# Tuning a minibinder against a DUF4287 protein

The target was a DUF4287 domain-containing protein from Actinomycetes. Its modelled binding site spanned a group of helices, the face of a sheet and the neighboring loops.

Target sequence: MASKAASISTATGTDWTDWDAWLTAQGALTAPHAEIARLALQRVHDLGITTHAGNGKPFNDGWWSQTIAIEYGHQHGLREKGQLAAGDHAVTASKKVVGSLDELLERWCAVVSGREEFDGVALAAEPQVRSTEKWRYWRAKLADGSSVNVDISADRVAVQHAALGSAEDRERWRPFWKKLLAEL

Starting minibinder, 67 residues: NSNLRELSDEEMERFIERVAKAMLSHPDATPEELVENFRLWAETEEIFVSQSHAEHFLEVVEEVRNQ

Folding the sequences together gives this model.
Amino acid sequence: MASKAASISTATGTDWTDWDAWLTAQGALTAPHAEIARLALQRVHDLGITTHAGNGKPFNDGWWSQTIAIEYGHQHGLREKGQLAAGDHAVTASKKVVGSLDELLERWCAVVSGREEFDGVALAAEPQVRSTEKWRYWRAKLADGSSVNVDISADRVAVQHAALGSAEDRERWRPFWKKLLAEL
Amino acid sequence: NSNLRELSDEEMERFIERVAKAMLSHPDATPEELVENFRLWAETEEIFVSQSHAEHFLEVVEEVRNQ
């Protein structure tokens, strides 16, 4: 990814070198990302930045505080570019399926109706169905302590099987969920 | 030793929409940059987010950009 230092300077009206020096003076070299982002947000507020200095549009302090913290971490080697949460033992699978929210929920429920187990692992409790204006949800907990989260948006059904005990479990479960999604 | 809070589905939907609307100010951000900002924003607010949440976030960003 390209450096954002020039964009930060333009947007905030404060040169990146001043941001860098100030953050370092606050102890950012040994701080977790969340603290660096909090420091940047506080300074944006303390400097009274409410508009983008380069184009006059409203200043998005949430985006820019994160962008400043991300750039600081990149320049000082505190975080690898593109790093995601480590150690996550989960599997995801999804399928694009033409249908409304209610149609896709009904079809998913039909695929899983009557099951007391998935791939030999029993349900820990009755699955829960929830709806919001833009989403439909199906939630199950399995006896091994894992969770199955199905999220439905227009034309899409997505499965996340989380809290798995190992990477080997992830590889076991991926084809199982792909097979069930294929029945939609 | 902070624990990341798991949001309810409705709370997560609102969080995703809030962050996605912030991305309207940054039309040139790549999908990789968008997901990085989303995950780190969630971490800053001590919110647990999954890969499925990040995929939904990207879908919502595209929806709000097309309005």
């Amino acid at each position: 990814m390209a450096s954002k230092a020039a964009s930060i300077s333009t947007a905030t009206g404060t040169d990146w070198t001043d941001w860098d020096a100030w953050l370092t003076a606050q102890g950012a070299l040994t701080a977790p990302h969340a603290e660096i982002a909090r420091l940047a947000l506080q300074r944006v507020h303390d400097l009274g930045i409410t508009t983008h200095a380069g184009n006059g549009k409203p200043f998005n302090d949430g985006w820019w505080s994160q962008t400043i913290a991300i750039e600081y971490g990149h320049q000082h080697g505190l975080r690898e570019k593109g790093q995601l949460a480590a150690g996550d033992h989960a599997v995801t699978a999804s399928k694009k399926v033409v249908g409304s929210l209610d149609e896709l929920l009904e079809r998913w429920c039909a695929v899983v109706s009557g099951r007391e187990e998935f791939d030999g692992v029993a349900l820990a409790a009755e699955p829960q169905v929830r709806s919001t204006e833009k989403w439909r949800y199906w939630r199950a907990k399995l006896a091994d302590g894992s969770s199955v989260n199905v999220d439905i948006s227009a034309d899409r059904v997505a499965v996340q099987h989380a809290a798995l005990g190992s990477a080997e479990d992830r590889e076991r479960w991926r084809p199982f969920w792909k097979k069930l999604l294929a029945e939609l | 030793n902070s624990n990341l809070r798991e949001l309810s589905d409705e709370e997560m939907e609102r969080f995703i929409e809030r962050v996605a609307k912030a991305m309207l100010s940054h039309p040139d951000a790549t999908p990789e940059e968008l997901v990085e900002n989303f995950r780190l924003w969630a971490e800053t607010e001590e919110i647990f987010v999954s890969q499925s949440h990040a995929e939904h976030f990207l879908e919502v960003v595209e929806e709000v950009r097309n309005q």

Every structure and outcome described here was predicted, and none rests on a measurement. Each step altered the baseline, the best design so far, and its changes were carried forward only if they improved on it.

## 1. E43K

E43K, in the binder's second helix, scored below the starting design. Neither version could be placed reliably on the target, so contacts could not explain the cost of this charge reversal.

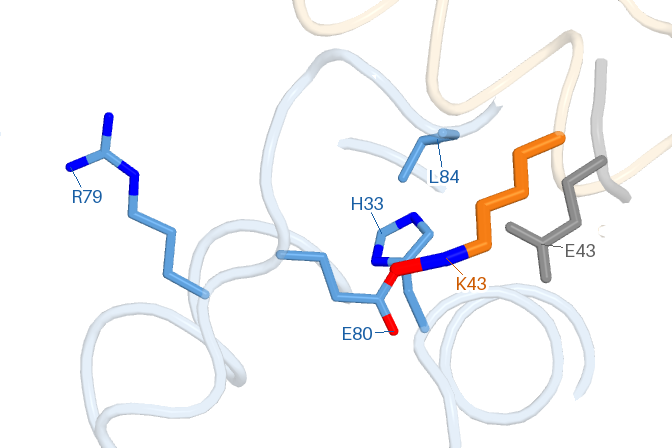
E43K near target His33, Arg79, Glu80 and Leu84, with the old side chain gray, the new one orange and target residues blue. These views use one predicted model apiece and draw its polar contacts as dashes; only those that persist from model to model count as bonds in the text.

## 2. H26Q and L40Y

Together, H26Q and L40Y came out ahead in the prediction and formed the new baseline. The binder now adopted a well-defined position. Its loop residue Gln26 lay against target Trp63 and hydrogen-bonded to it. Tyr40, on the binder's second helix, rested on target His33, Ile70, Arg79 and Ala85 and bonded to the backbone of Gln83. Both side chains can combine packing with hydrogen bonding, but the gain could not be assigned to either alone.

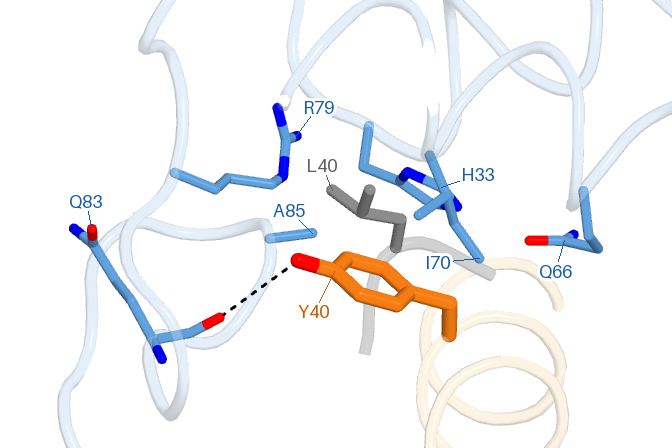
L40Y among target His33, Gln66, Ile70, Arg79, Gln83 and Ala85.

## 3. Q51N

Q51N, in the third helix, scored level with the baseline and was not kept. Binder Gln51 had touched target Thr92 and Ala158. The shorter asparagine retained Thr92 and made a backbone hydrogen bond to target Gln160. Gains and losses elsewhere may have offset each other.

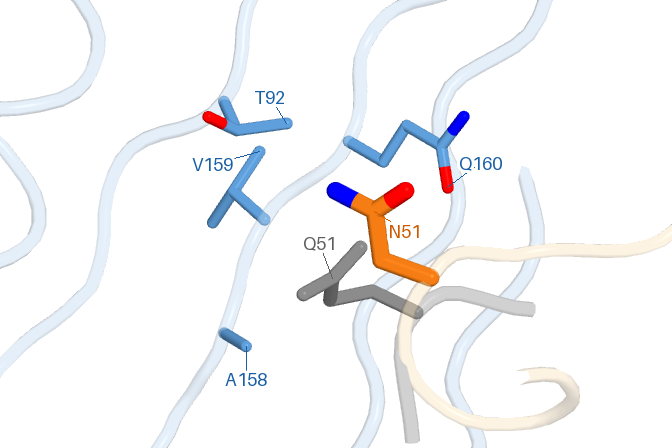
Q51N beside target Thr92, Ala158, Val159 and Gln160.

## 4. Q26V

The loop change Q26V was computed to be neutral, so the binder kept Gln26. Valine gave up the hydrogen bond to target Trp63 but still leaned on that residue, now joined by binder Leu34. The bond therefore seemed dispensable when nonpolar contact remained.

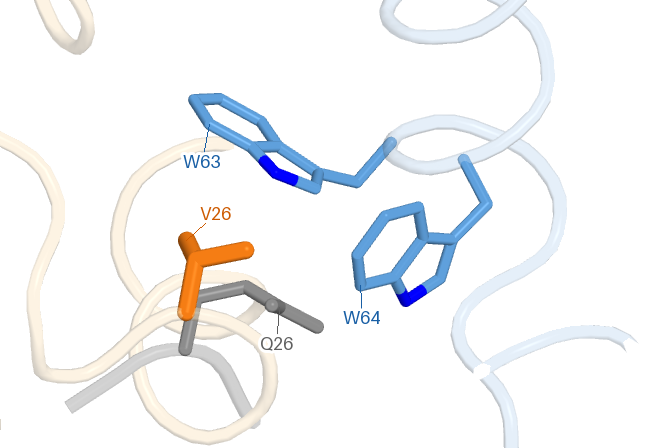
Q26V next to target Trp63 and Trp64.

## 5. W41H

W41H was expected to reduce affinity sharply. Binder Trp41, on the second helix, had lain against target Gly62 and Gln66, whereas the histidine variant had no dependable placement. The large indole probably supplied a broad packing surface that the smaller, more polar imidazole could not.

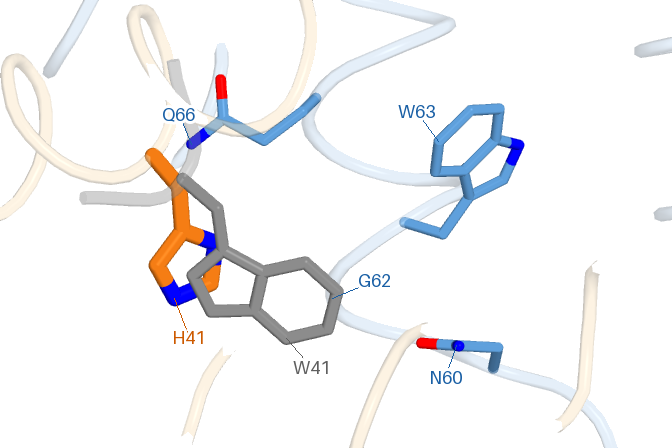
W41H with target Asn60, Gly62, Trp63 and Gln66.

## 6. N37H and R39L

Pairing N37H with R39L in the second helix left the prediction essentially unchanged, and neither was retained. Like the asparagine, binder His37 touched target Trp63 and hydrogen-bonded to Thr67, and it added packing on Thr67 and Ile70. Binder Arg39 had only grazed target Thr92 and Gln160, while its replacement met target Leu84. The binder also shifted, its Asp9 pairing with target Arg130 and Arg139 as its Glu6 lost the salt bridge to Arg139. The extra packing brought no net benefit.

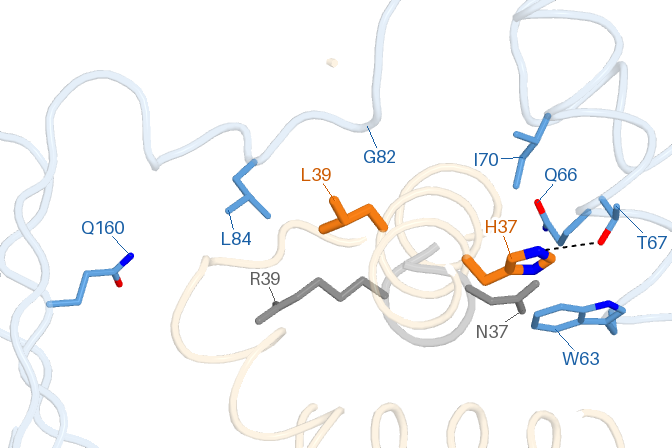
N37H and R39L amid target Trp63, Gln66, Thr67, Ile70, Gly82, Leu84 and Gln160.

## 7. S52G

S52G, in the third helix, scored far above the baseline and was adopted. Binder Ser52 had pressed on target Trp135 and Asp151 and bonded to the latter's backbone. Glycine instead hydrogen-bonded to Asp151 through its own backbone. Elsewhere, binder Glu6 gained packing on target Arg130, and binder Arg39 engaged target Leu84 and Gln160, although contacts with target Ala85 were lost. Glycine usually destabilizes a helix, but removing the side chain here may have let the binder settle more comfortably against the target strand.

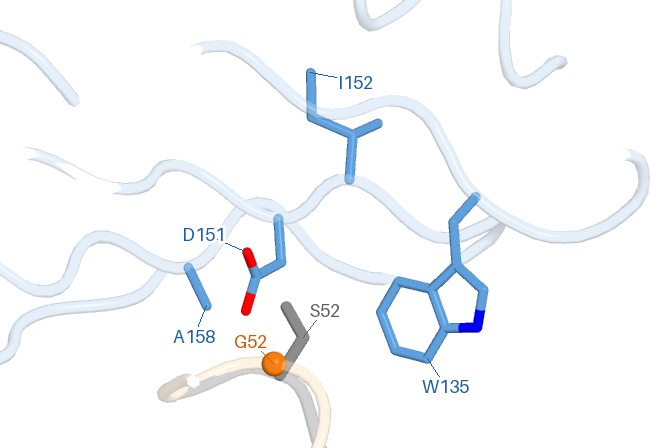
S52G facing target Trp135, Asp151, Ile152 and Ala158.

## 8. A29L

A29L made no appreciable difference to the score and was set aside. Alanine and leucine both reached target Trp63 from this binder loop. With leucine, the binder's second helix lost interactions with target Lys4, Thr67 and Ile70, perhaps cancelling any benefit of the larger side chain.

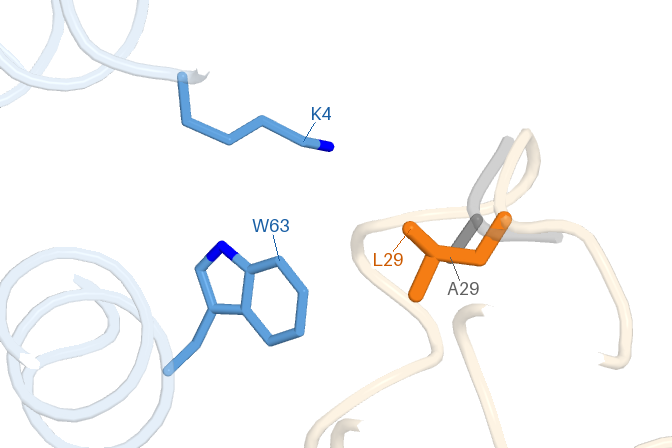
A29L near target Lys4 and Trp63.

## 9. E33L and E36L

The second-helix changes E33L and E36L were computed to be unfavorable. Binder Leu33 replaced a salt bridge to target Lys4 with packing on Lys4 and Trp63. Binder Leu36 preserved contact with target Ile70 and added Met1. The new hydrophobic contacts apparently did not repay the loss of the glutamates, although neither change was tested separately.

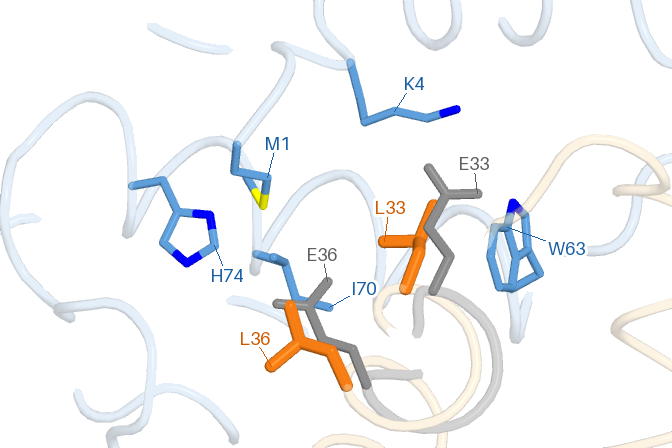
E33L and E36L alongside target Met1, Lys4, Trp63, Ile70 and His74.

## 10. D9A and E55N

With D9A and E55N, the design came out far behind in the prediction. Asp9, on the binder's first helix, had hydrogen-bonded to target Thr132 and the backbone of Glu133 and Lys134. Glu55, on its third helix, had bonded to target Ser94 and formed a salt bridge with Arg156. Both replacements merely brushed the target. Carboxylates suit backbone amides and arginines well, so either loss, or both, could have been responsible.

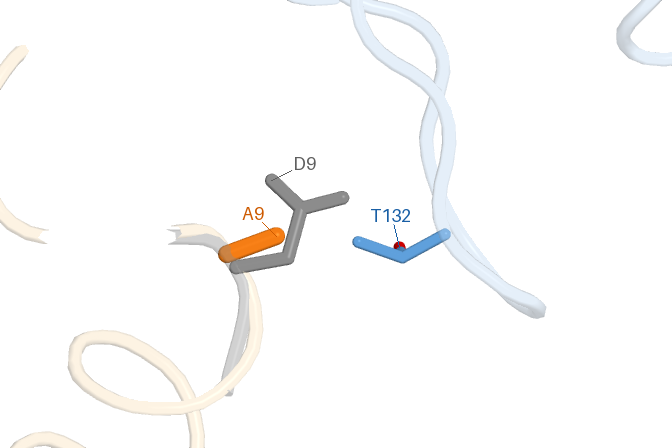
D9A beside target Thr132, with the old binder superimposed on the new pose.

## 11. R39L and Y40L

R39L with Y40L roughly tied with the baseline, which stayed in place. Binder Leu39 still touched target Leu84 but lacked arginine's hydrogen bond to Gln160. Binder Leu40 held on to target His33 and Ile70 and traded Arg79 for Leu84 and Ala85. Restoring the starting leucine was thus tolerated in this setting, suggesting that binder position 40 did not strictly need an aromatic ring.

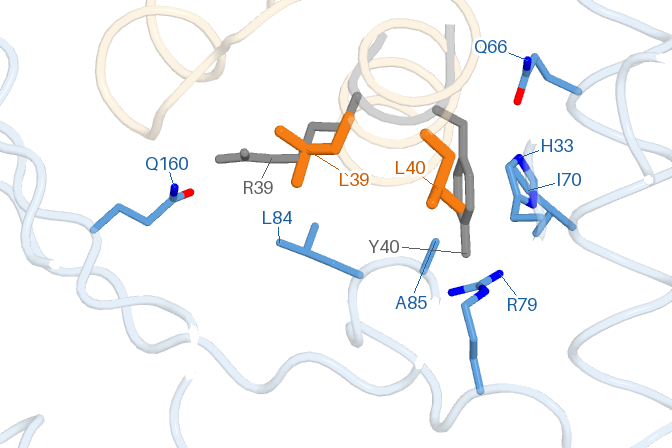
R39L and Y40L among target His33, Gln66, Ile70, Arg79, Leu84, Ala85 and Gln160.

## 12. F48V

F48V, in the loop before the third helix, was greatly inferior by the score. Binder Phe48 had only skimmed target Asn149, and valine made no lasting contact, a difference too small to explain the result. The binder shifted, however, and its Glu6 lost salt bridges to target Arg130 and Arg139. The phenyl ring may have supported the binder's own shape and thereby positioned distant contacts.

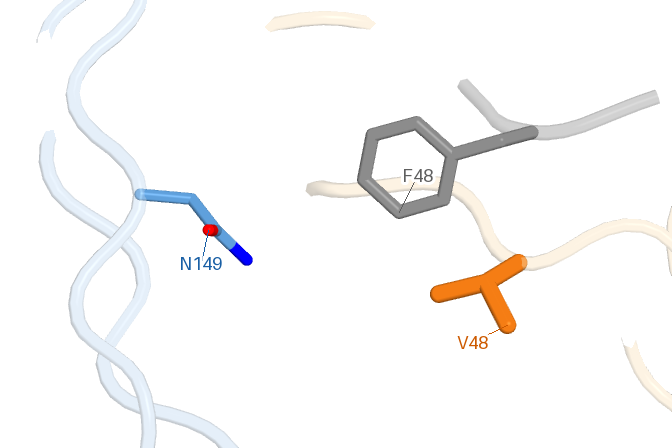
F48V next to target Asn149.

## 13. H53E

In the third helix, H53E was expected to reduce affinity substantially. Binder His53 had nestled against target Trp135 and Tyr137. Glutamate kept the Trp135 contact and a hydrogen bond to Tyr137, but no longer packed on the tyrosine. A flat, largely neutral ring probably suited this aromatic patch better than a carboxylate, which is costly to remove from water.

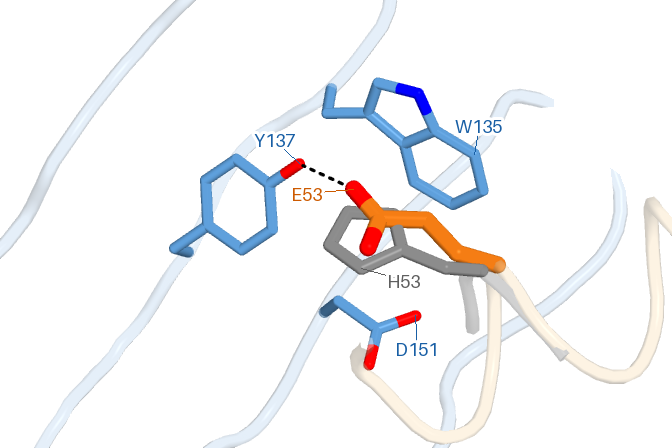
H53E with target Trp135, Tyr137 and Asp151.

## 14. M23S

M23S, in the first helix, was computed to be favorable and entered the baseline. Serine touched target Trp63, as methionine had. Binder Val19 now reached that tryptophan too, and binder Ser25 hydrogen-bonded to target Trp64. The smaller side chain may have let the helix approach more closely, outweighing a lost salt bridge to target Lys4, lost packing on target Leu84 and the new proximity of like charges on binder Glu10 and target Glu133.

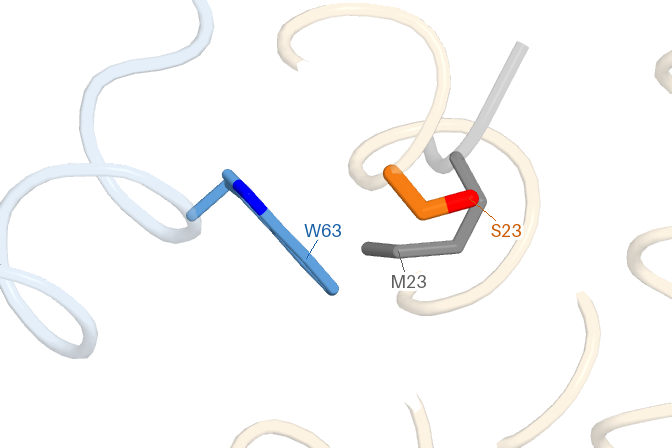
M23S against target Trp63.

## 15. E43W and S50H

E43W combined with S50H scored far below the baseline. On the second helix, binder Trp43 exchanged a salt bridge to target Arg79 for packing on His33 and the stretch from Glu80 to Gln83. In the following loop, binder His50 gave up serine's hydrogen bond to target Asp151 for one to Arg139, while touching both residues and Asn149. Lost polar pairings or added bulk could have caused the decline, and the two changes were not separated.

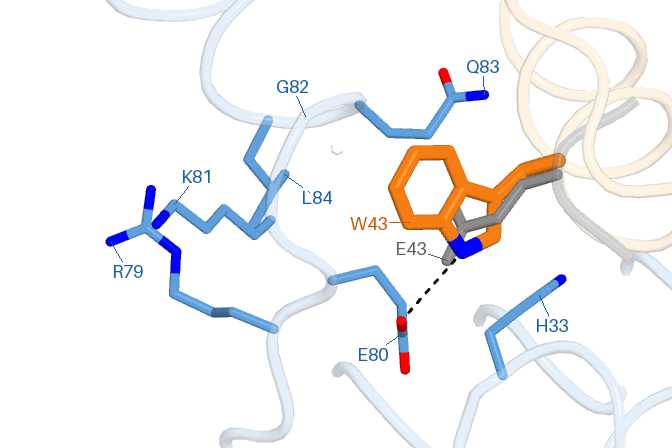
E43W beside target His33, Arg79, Glu80, Lys81, Gly82, Gln83 and Leu84.

## The resulting design

The best design came from step 14 and carried H26Q, L40Y, S52G and M23S. It scored far above the start, with a confidently predicted interface.

Final sequence: NSNLRELSDEEMERFIERVAKASLSQPDATPEELVENFRYWAETEEIFVSQGHAEHFLEVVEEVRNQ

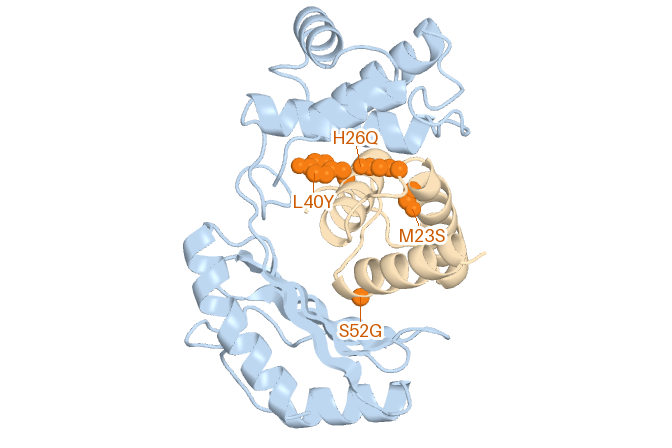
The final complex, with the target pale blue, the binder pale orange and side chains that differ from the start as orange spheres.

## What the target wants from a binder

On the target's helical side, the predictions favored surrounding Trp63, with a small serine at binder position 23 and either glutamine or valine at 26. Nearby, they favored tryptophan at binder position 41 and accepted tyrosine or, alongside R39L, leucine at 40 against target His33 and Ile70.

Along the sheet, they favored binder Gly52 beside target Asp151, binder His53 against target Trp135 and Tyr137, and binder Phe48 as a possible structural support. Acidic side chains at binder positions 6, 43 and 55 complemented the target's arginines, while binder Asp9 held the target loop at Thr132, although the separate worth of these contacts remained uncertain.

The predictions disfavored shrinking binder Trp41 or Phe48, placing glutamate at 53 or lysine at 43, and the paired changes that removed acidic contacts. Larger side chains that simply touched more of the target offered no dependable advantage.